Q: What surface of the target does this minibinder cover?

A: The target is an HNH nuclease domain-containing protein from an unclassified Azospirillum. Two binder helices lie across a target helix rich in small, nonpolar side chains, reaching the loops at its ends and a neighboring helix. All structures and binding changes here come from computation, with nothing measured in a lab.

Q: Here is the target: MDGSATDFSVGWAIDGKGPSRLTEMRQAMKEAINGDAMAFRRRFFEEHADTDGRVPCALTGVPVSPSECHVDHAPPHTFVALATAFLAERRISPDGSHVTAPADNQFEPRLVDAALAADWRAYHRARAKLRVVEKDAHLRQGRDGRER

And the starting binder: MKKESEKLEKRYELLAELAMILAELSDENEDLFVYFIEAVNTGSEEALEKVLEKAYKKDPEKAEEFLKIYEELMSQ

A model of the two together, with the target as the first chain:
């Protein structure tokens, strides 16, 4: 069923084909560090929440609850910067070979190699500066052009 | 702060700066990053030229900044 879409283009020229594969790679890399982001959020609220269970948004100062926020990577060490630097430093081509293939559209992409995932987590832990920000970031649309 | 190796930290900082510039310049975020990753990974002059071509078209001052940082990165 999977026509030309999944076996496409590995090793194709620089155009087009890479971007969809890079998107999958970034999604897998984001999933790999999600546990760290959630642990950071939990610790941050434990340490800083006011009597209503809220912390000030790092960008606006508006108090937010855990359900009103997301964990953001503070510039200049955005998720895109960290992920790009890691791939370049490890000489990894985002060609689809490092990401799980979807079995039935129910799972999200994951890094196939546990050692690679562990390396990426350590790289990220050493460099990321996480912060809590409000989900409604009307004041900050379009930063970095990648997902936050 | 994390500071295990000053050399690794310096290389990371250069890569991160380059990635941030690319994020500001990219109309199709992923194309520029794929070319950039290939250029760093293989030394490909063709991939670098693709990055520079798009960068100079969009913002010549940012493109010059990118090139300076890239040359510093590759000289290590």
């Amino acid at each position: 069923m999977d026509g030309s879409a999944t076996d496409f283009s590995v090793g194709w020229a620089i155009d087009g084909k890479g971007p969809s594969r890079l998107t999958e790679m970034r999604q897998a890399m984001k999933e790999a560090i999600n546990g760290d982001a959630m642990a950071f959020r939990r610790r941050f609220f434990e340490e800083h929440a006011d009597t209503d269970g809220r912390v000030p948004c790092a960008l606006t100062g508006v108090p937010v609850s855990p359900s009103e926020c997301h964990v953001d990577h503070a510039p200049p060490h955005t998720f895109v910067a960290l992920a790009t630097a890691f791939l370049a430093e490890r000489r990894i081509s985002p060609d689809g070979s490092h990401v799980t293939a979807p079995a039935d559209n129910q799972f999200e992409p994951r890094l196939v190699d546990a050692a690679l995932a562990a390396d990426w987590r350590a790289y990220h832990r050493a460099r990321a500066k996480l912060r809590v920000v409000e989900k409604d970031a009307h004041l900050r649309q379009g930063r970095d052009g990648r997902e936050r | 702060m994390k500071k295990e190796s000053e050399k690794l930290e310096k290389r990371y900082e250069l890569l991160a700066e380059l990635a941030m510039i690319l994020a500001e310049l990219s109309d199709e975020n992923e194309d520029l990053f794929v070319y950039f990753i290939e250029a760093v990974n293989t030394g490909s002059e063709e991939a670098l030229e693709k990055v520079l071509e798009k960068a100079y078209k969009k913002d010549p001052e940012k493109a010059e900044e990118f090139l300076k940082i890239y040359e510093e990165l590759m000289s290590q």

Would ordering Y12K/L15I/V34L give me a better binder?

A: Yes, a far better one is predicted, and it becomes the parent sequence. Y12 hydrogen-bonded to target H77 and touched Y123 and R127; in a shifted pose, K12 lies against target E89, whose charge suits lysine. I15 keeps leucine's place on target A85, A88 and E89, while L34 extends from target L22 to P94. No swap can be credited individually.

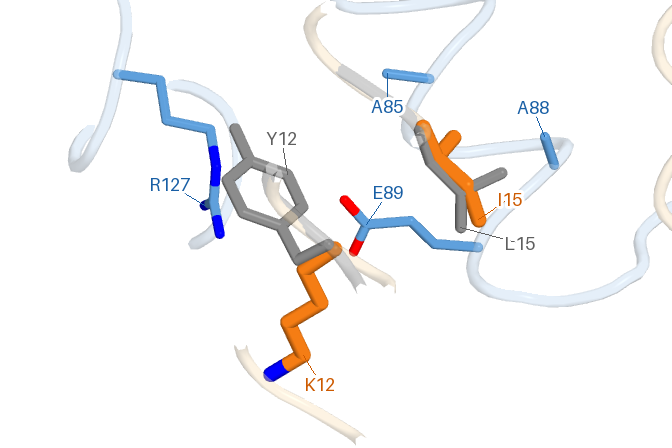
Y12K/L15I near target A85, A88, E89 and R127, with the old binder overlaid on the new pose: old side chains gray, new orange, target residues blue. Throughout, dashed lines are the polar contacts of just the one model drawn; some don't hold up in repeat predictions, and the text doesn't count them.

Q: Is binding enhanced by K12R/I15P/D27T/E30V?

A: No, it is predicted to be greatly diminished, with no reliable placement. Proline probably disrupts the first helix, and valine cannot reproduce E30's hydrogen bond to target T23.

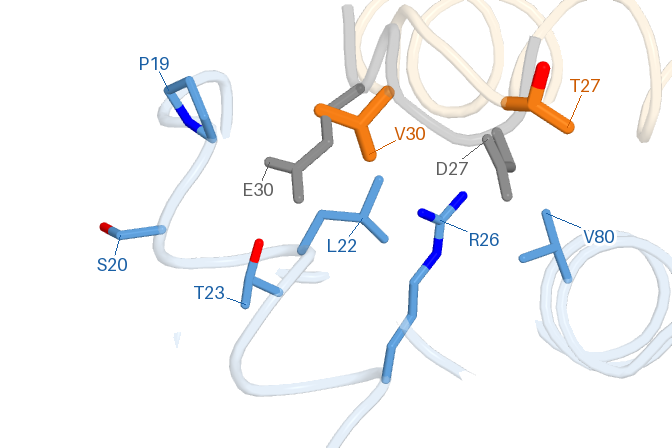
E30V and D27T overlaid on the earlier pose, near target L22, T23 and V80.

Q: Does I15G represent an improvement?

A: No, a large predicted regression, and the binder finds no convincing position. Glycine removes the side chain covering target A85 and A88, and may also loosen the helix.

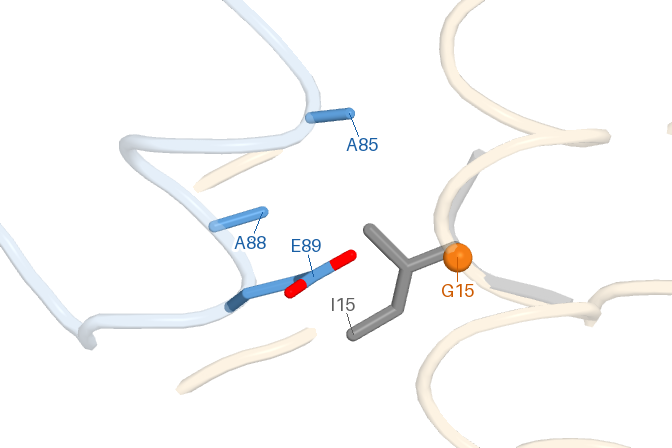
I15G overlaid on the earlier pose, beside target A85, A88 and E89.

Q: I'm worried I15H might wreck binding. Should I be?

A: Yes, binding is predicted to worsen sharply, again without a dependable pose. Histidine has bulk, but its flat, polar ring is presumably a poor partner for the target's alanine methyl groups.

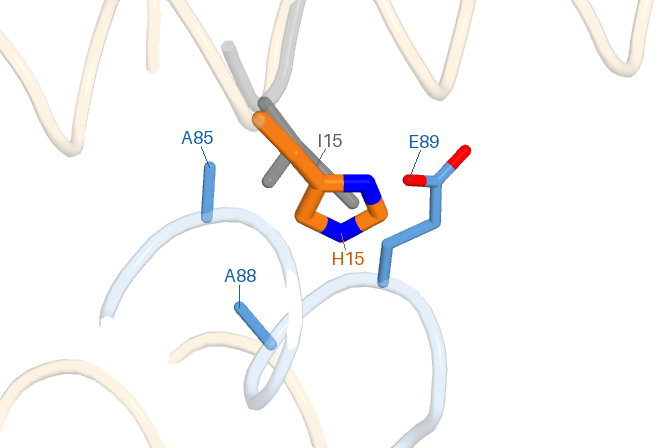
I15H with target A85, A88 and E89.

Q: Would I15K/A23L/D27E/F33H give me a better binder?

A: No, a much worse one is expected, with uncertain placement. Polar groups replace I15 and F33, which covered target V80 and T84, while leucine may crowd the spot where A23 met target V80 and A81. Any of these could contribute.

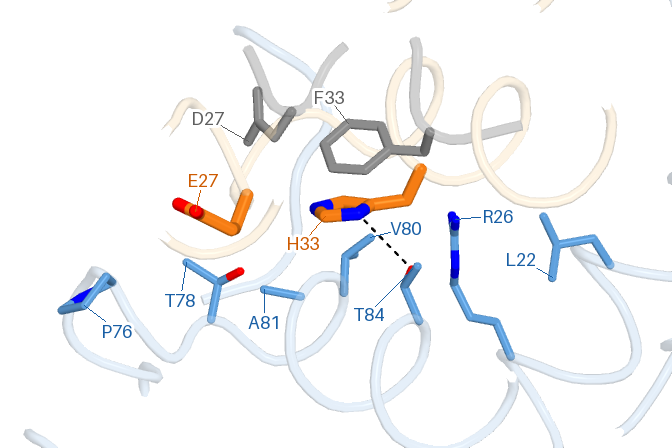
F33H and D27E near target V80, A81 and T84.

Q: Does D27E/E28D/E38L enhance binding?

A: No, predicted binding is diminished. E27 still touches target V80, D28 loses a faint contact with target R146, and position 38 stays clear of the target. Such small differences hardly explain the drop.

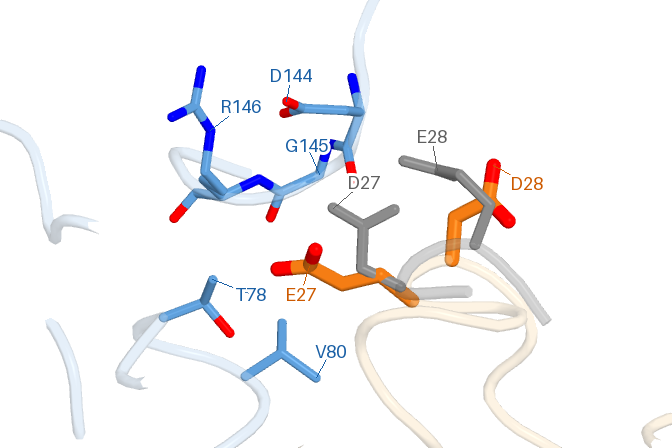
D27E/E28D near target V80 and R146.

Q: Is E30H an improvement?

A: No, it is modelled as a major regression. Histidine keeps the contact with target L22 and the hydrogen bond to T23, but leaves P19. Losing a negative charge near target R26 might matter, though the contacts do not settle the cause.

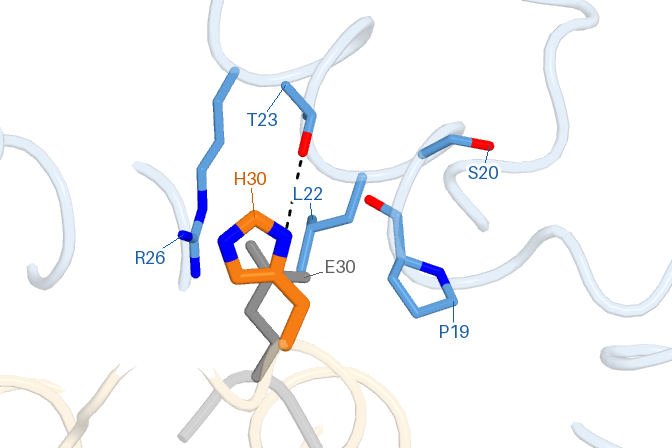
E30H among target P19, L22, T23 and R26.

Q: Should I worry about I15H/Y35Q/N41Q?

A: Yes, predicted binding falls steeply, and no trustworthy pose emerges. I15H did that alone, so we learn little about Y35, which had no stable target contact, or N41, which touched target R91.

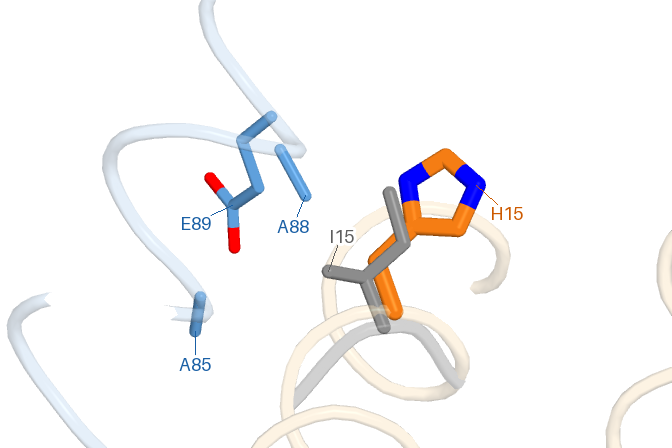
I15H overlaid on the earlier pose, by target A85, A88 and E89.

Q: Would ordering V40Q get me a better binder?

A: No, a far worse one, by prediction. V40 only grazed target A88 and R91. Q40 makes a backbone hydrogen bond with R91, and binder N41 gains a hydrogen bond to target S93. The contacts leave the loss unexplained, and show that extra hydrogen bonds need not help.

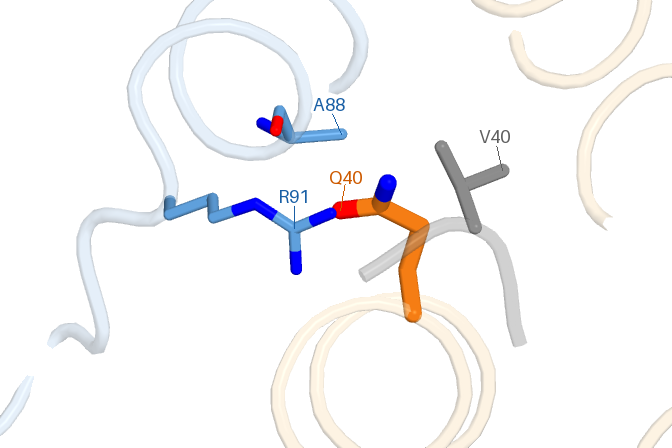
V40Q beside target A88 and R91.

Q: Is binding enhanced by M20R/Y35R/E38I?

A: No, it is computed to be much diminished, with no settled pose. Of these positions, only M20 steadily touched the target, at P76. A charged arginine may suit that nonpolar ring poorly, but the other swaps could also affect the binder's fold.

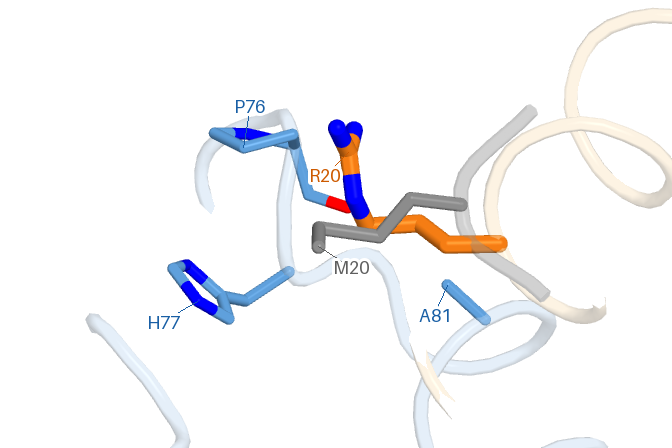
M20R overlaid on the earlier pose, near target P76, H77 and A81.

Q: Does R11Q/I15M/F33M improve matters?

A: No, the prediction is a large regression. Q11 removes a positive charge near target R91, but M15 loses target A85 and M33 loses V80. Flexible methionines may cover this surface less well than isoleucine and phenylalanine, although neither swap is isolated.

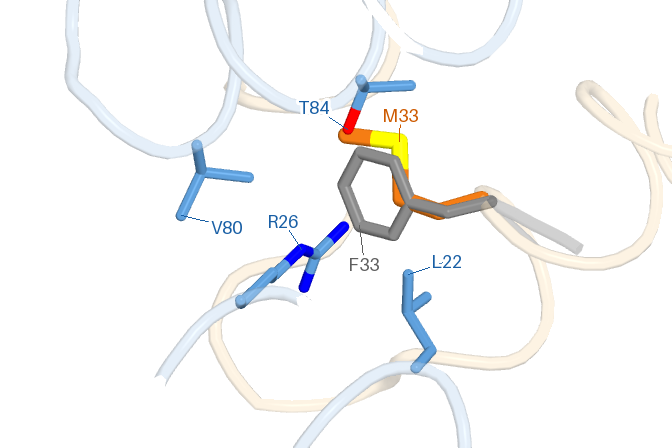
F33M near target L22, R26, V80 and T84.

Q: Might F36I wreck binding?

A: Yes, it is predicted to weaken it severely. F36 rested against target T84, whereas I36 makes no lasting target contact. The pose shifts, and binder E30 leaves target L22. The shorter, branched side chain apparently lacks the ring's reach.

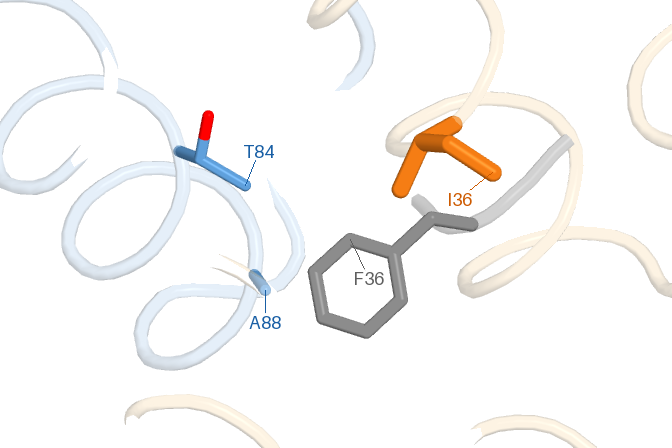
F36I with target T84 and A88.

Q: Would K12N/A16E/E30W/N41E be a better binder to order?

A: No, it is expected to be worse. N12 stays against target E89, without lysine's charge. Where A16 skimmed target A85, E16 forms a salt bridge with R127 and a hydrogen bond to Y123, but also approaches the like-charged E89. In the shifted pose, W30 trades the hydrogen bond to target T23 for contacts with R26, V80 and A83, and E41 only brushes R91. Repulsion may offset the new bonds.

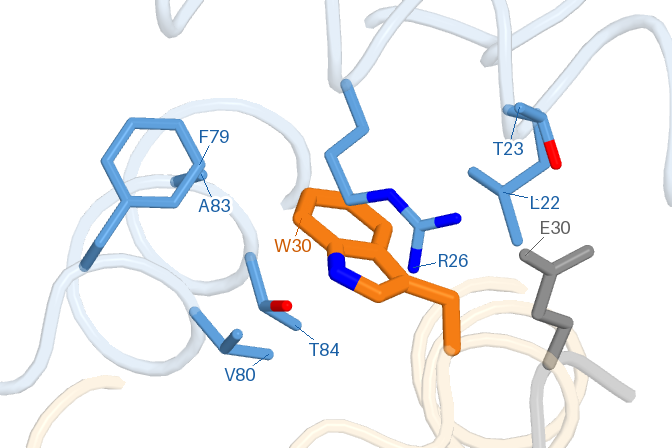
E30W among target L22, R26, V80 and A83.

Q: Does M20I enhance binding?

A: Yes, predicted binding is enhanced, and this becomes the parent sequence. Isoleucine keeps the contact with target P76, and binder F33 regains one with target R26. That also happened with E30H and V40Q, so a firmer fit against the proline is the likelier explanation.

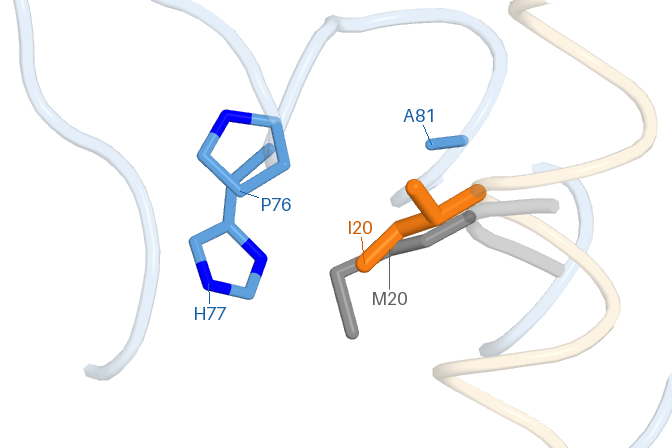
M20I beside target P76, H77 and A81.

Q: Is D27N/E30W/F33M/L34Q an improvement?

A: No, predicted binding is about the same. N27 loses a faint contact with target R143, W30 gives up glutamate's hydrogen bond to T23 and salt bridge with R26, and Q34 leaves G18 and P19. The pose shifts, bringing both W30 and M33 onto target A83 and P94, which may compensate. The parent sequence stays.

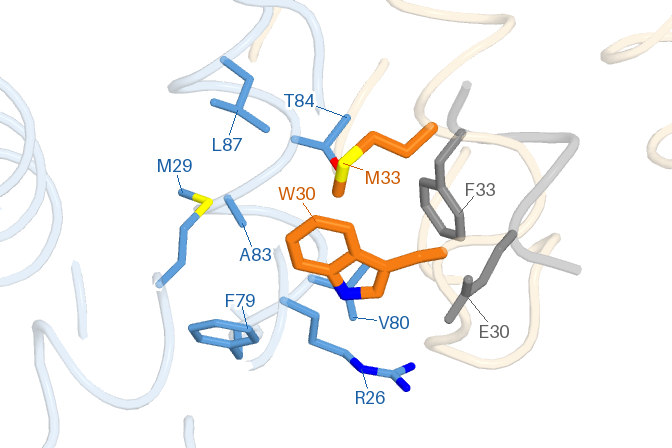
E30W and F33M near target R26, A83 and T84.

Q: Should K12N/S26Y/D27Q/F36Y worry me?

A: Yes, binding is predicted to worsen. Y36 keeps target T84 and adds A88, Y26 makes no steady contact, and Q27 only skims target R26 and V80. Binder A19 loses target A81, and N12 again faces E89 without a positive charge. The cause cannot be pinned on one swap.

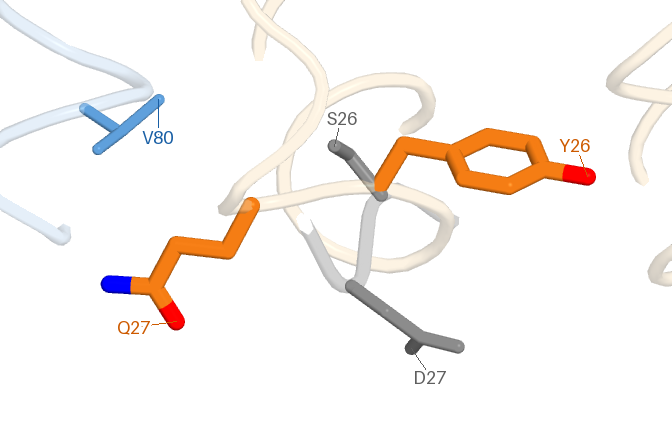
D27Q and S26Y near target V80, with the old binder overlaid on the new pose.

Q: Would ordering A16L/N29D/D31A/E38L give me a better binder?

A: Yes, a better one is predicted, so these swaps are kept. A16 scarcely reached target A85; with the pose shifted, L16 lies against both A85 and H77, plausibly filling a gap with nonpolar bulk. The other new side chains make no steady target contact, but could act indirectly, so leucine's share is uncertain.

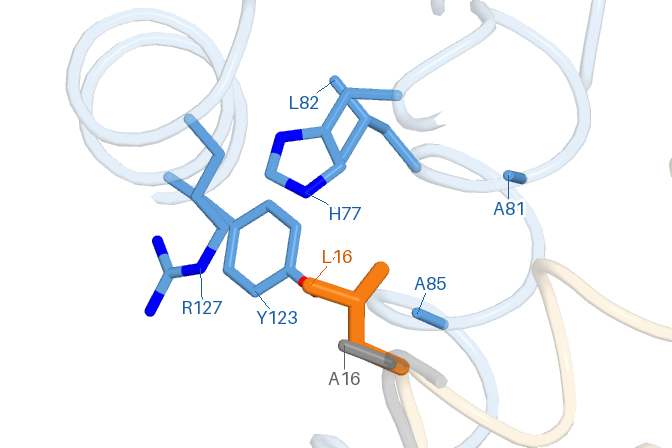
A16L near target H77, L82 and A85.

Q: Which design comes out best overall?

A: That last one, combining Y12K/L15I/V34L, M20I and A16L/N29D/D31A/E38L. Its interface is modelled with confidence, and its predicted binding is far better than the start's.

Its sequence is: MKKESEKLEKRKELILELAIILAELSDEDEALFLYFILAVNTGSEEALEKVLEKAYKKDPEKAEEFLKIYEELMSQ

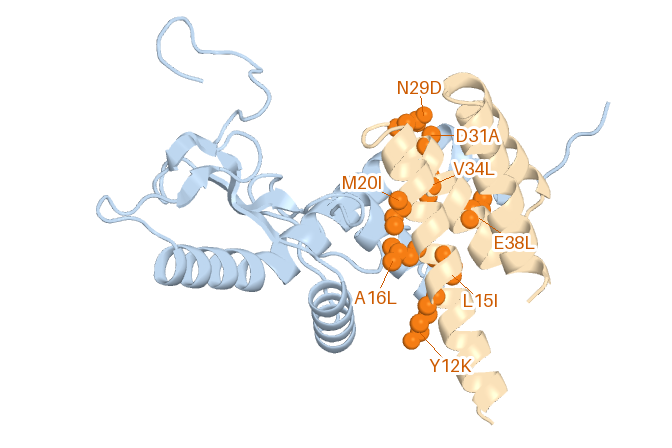
The final complex, with the target pale blue, the binder pale orange and side chains changed from the start as orange spheres.

Q: What does this target want from a binder?

A: The predictions favor close, nonpolar coverage of the target helix from V80 to E89. On the binder's first helix, that means isoleucine at 15 over target A85 and A88, alanines at 19 and 23 by A81, and isoleucine at 20 against P76. Leucine at 16 and lysine at 12, which ends up in a salt bridge with target E89, also look suitable, though each arrived with other swaps.

On the second helix, they favor phenylalanines at 33 and 36 over target T84, I37 against L87, V40 by A88, L34 near P94 and E30 hydrogen-bonded to T23. Positions 30, 33 and 34 have some freedom when changed together.

The clearest swaps to avoid are I15G, I15H, E30H, F36I and V40Q. Here, predicted binding seems to depend more on side chains that fit the shallow surface than on added polar bonds.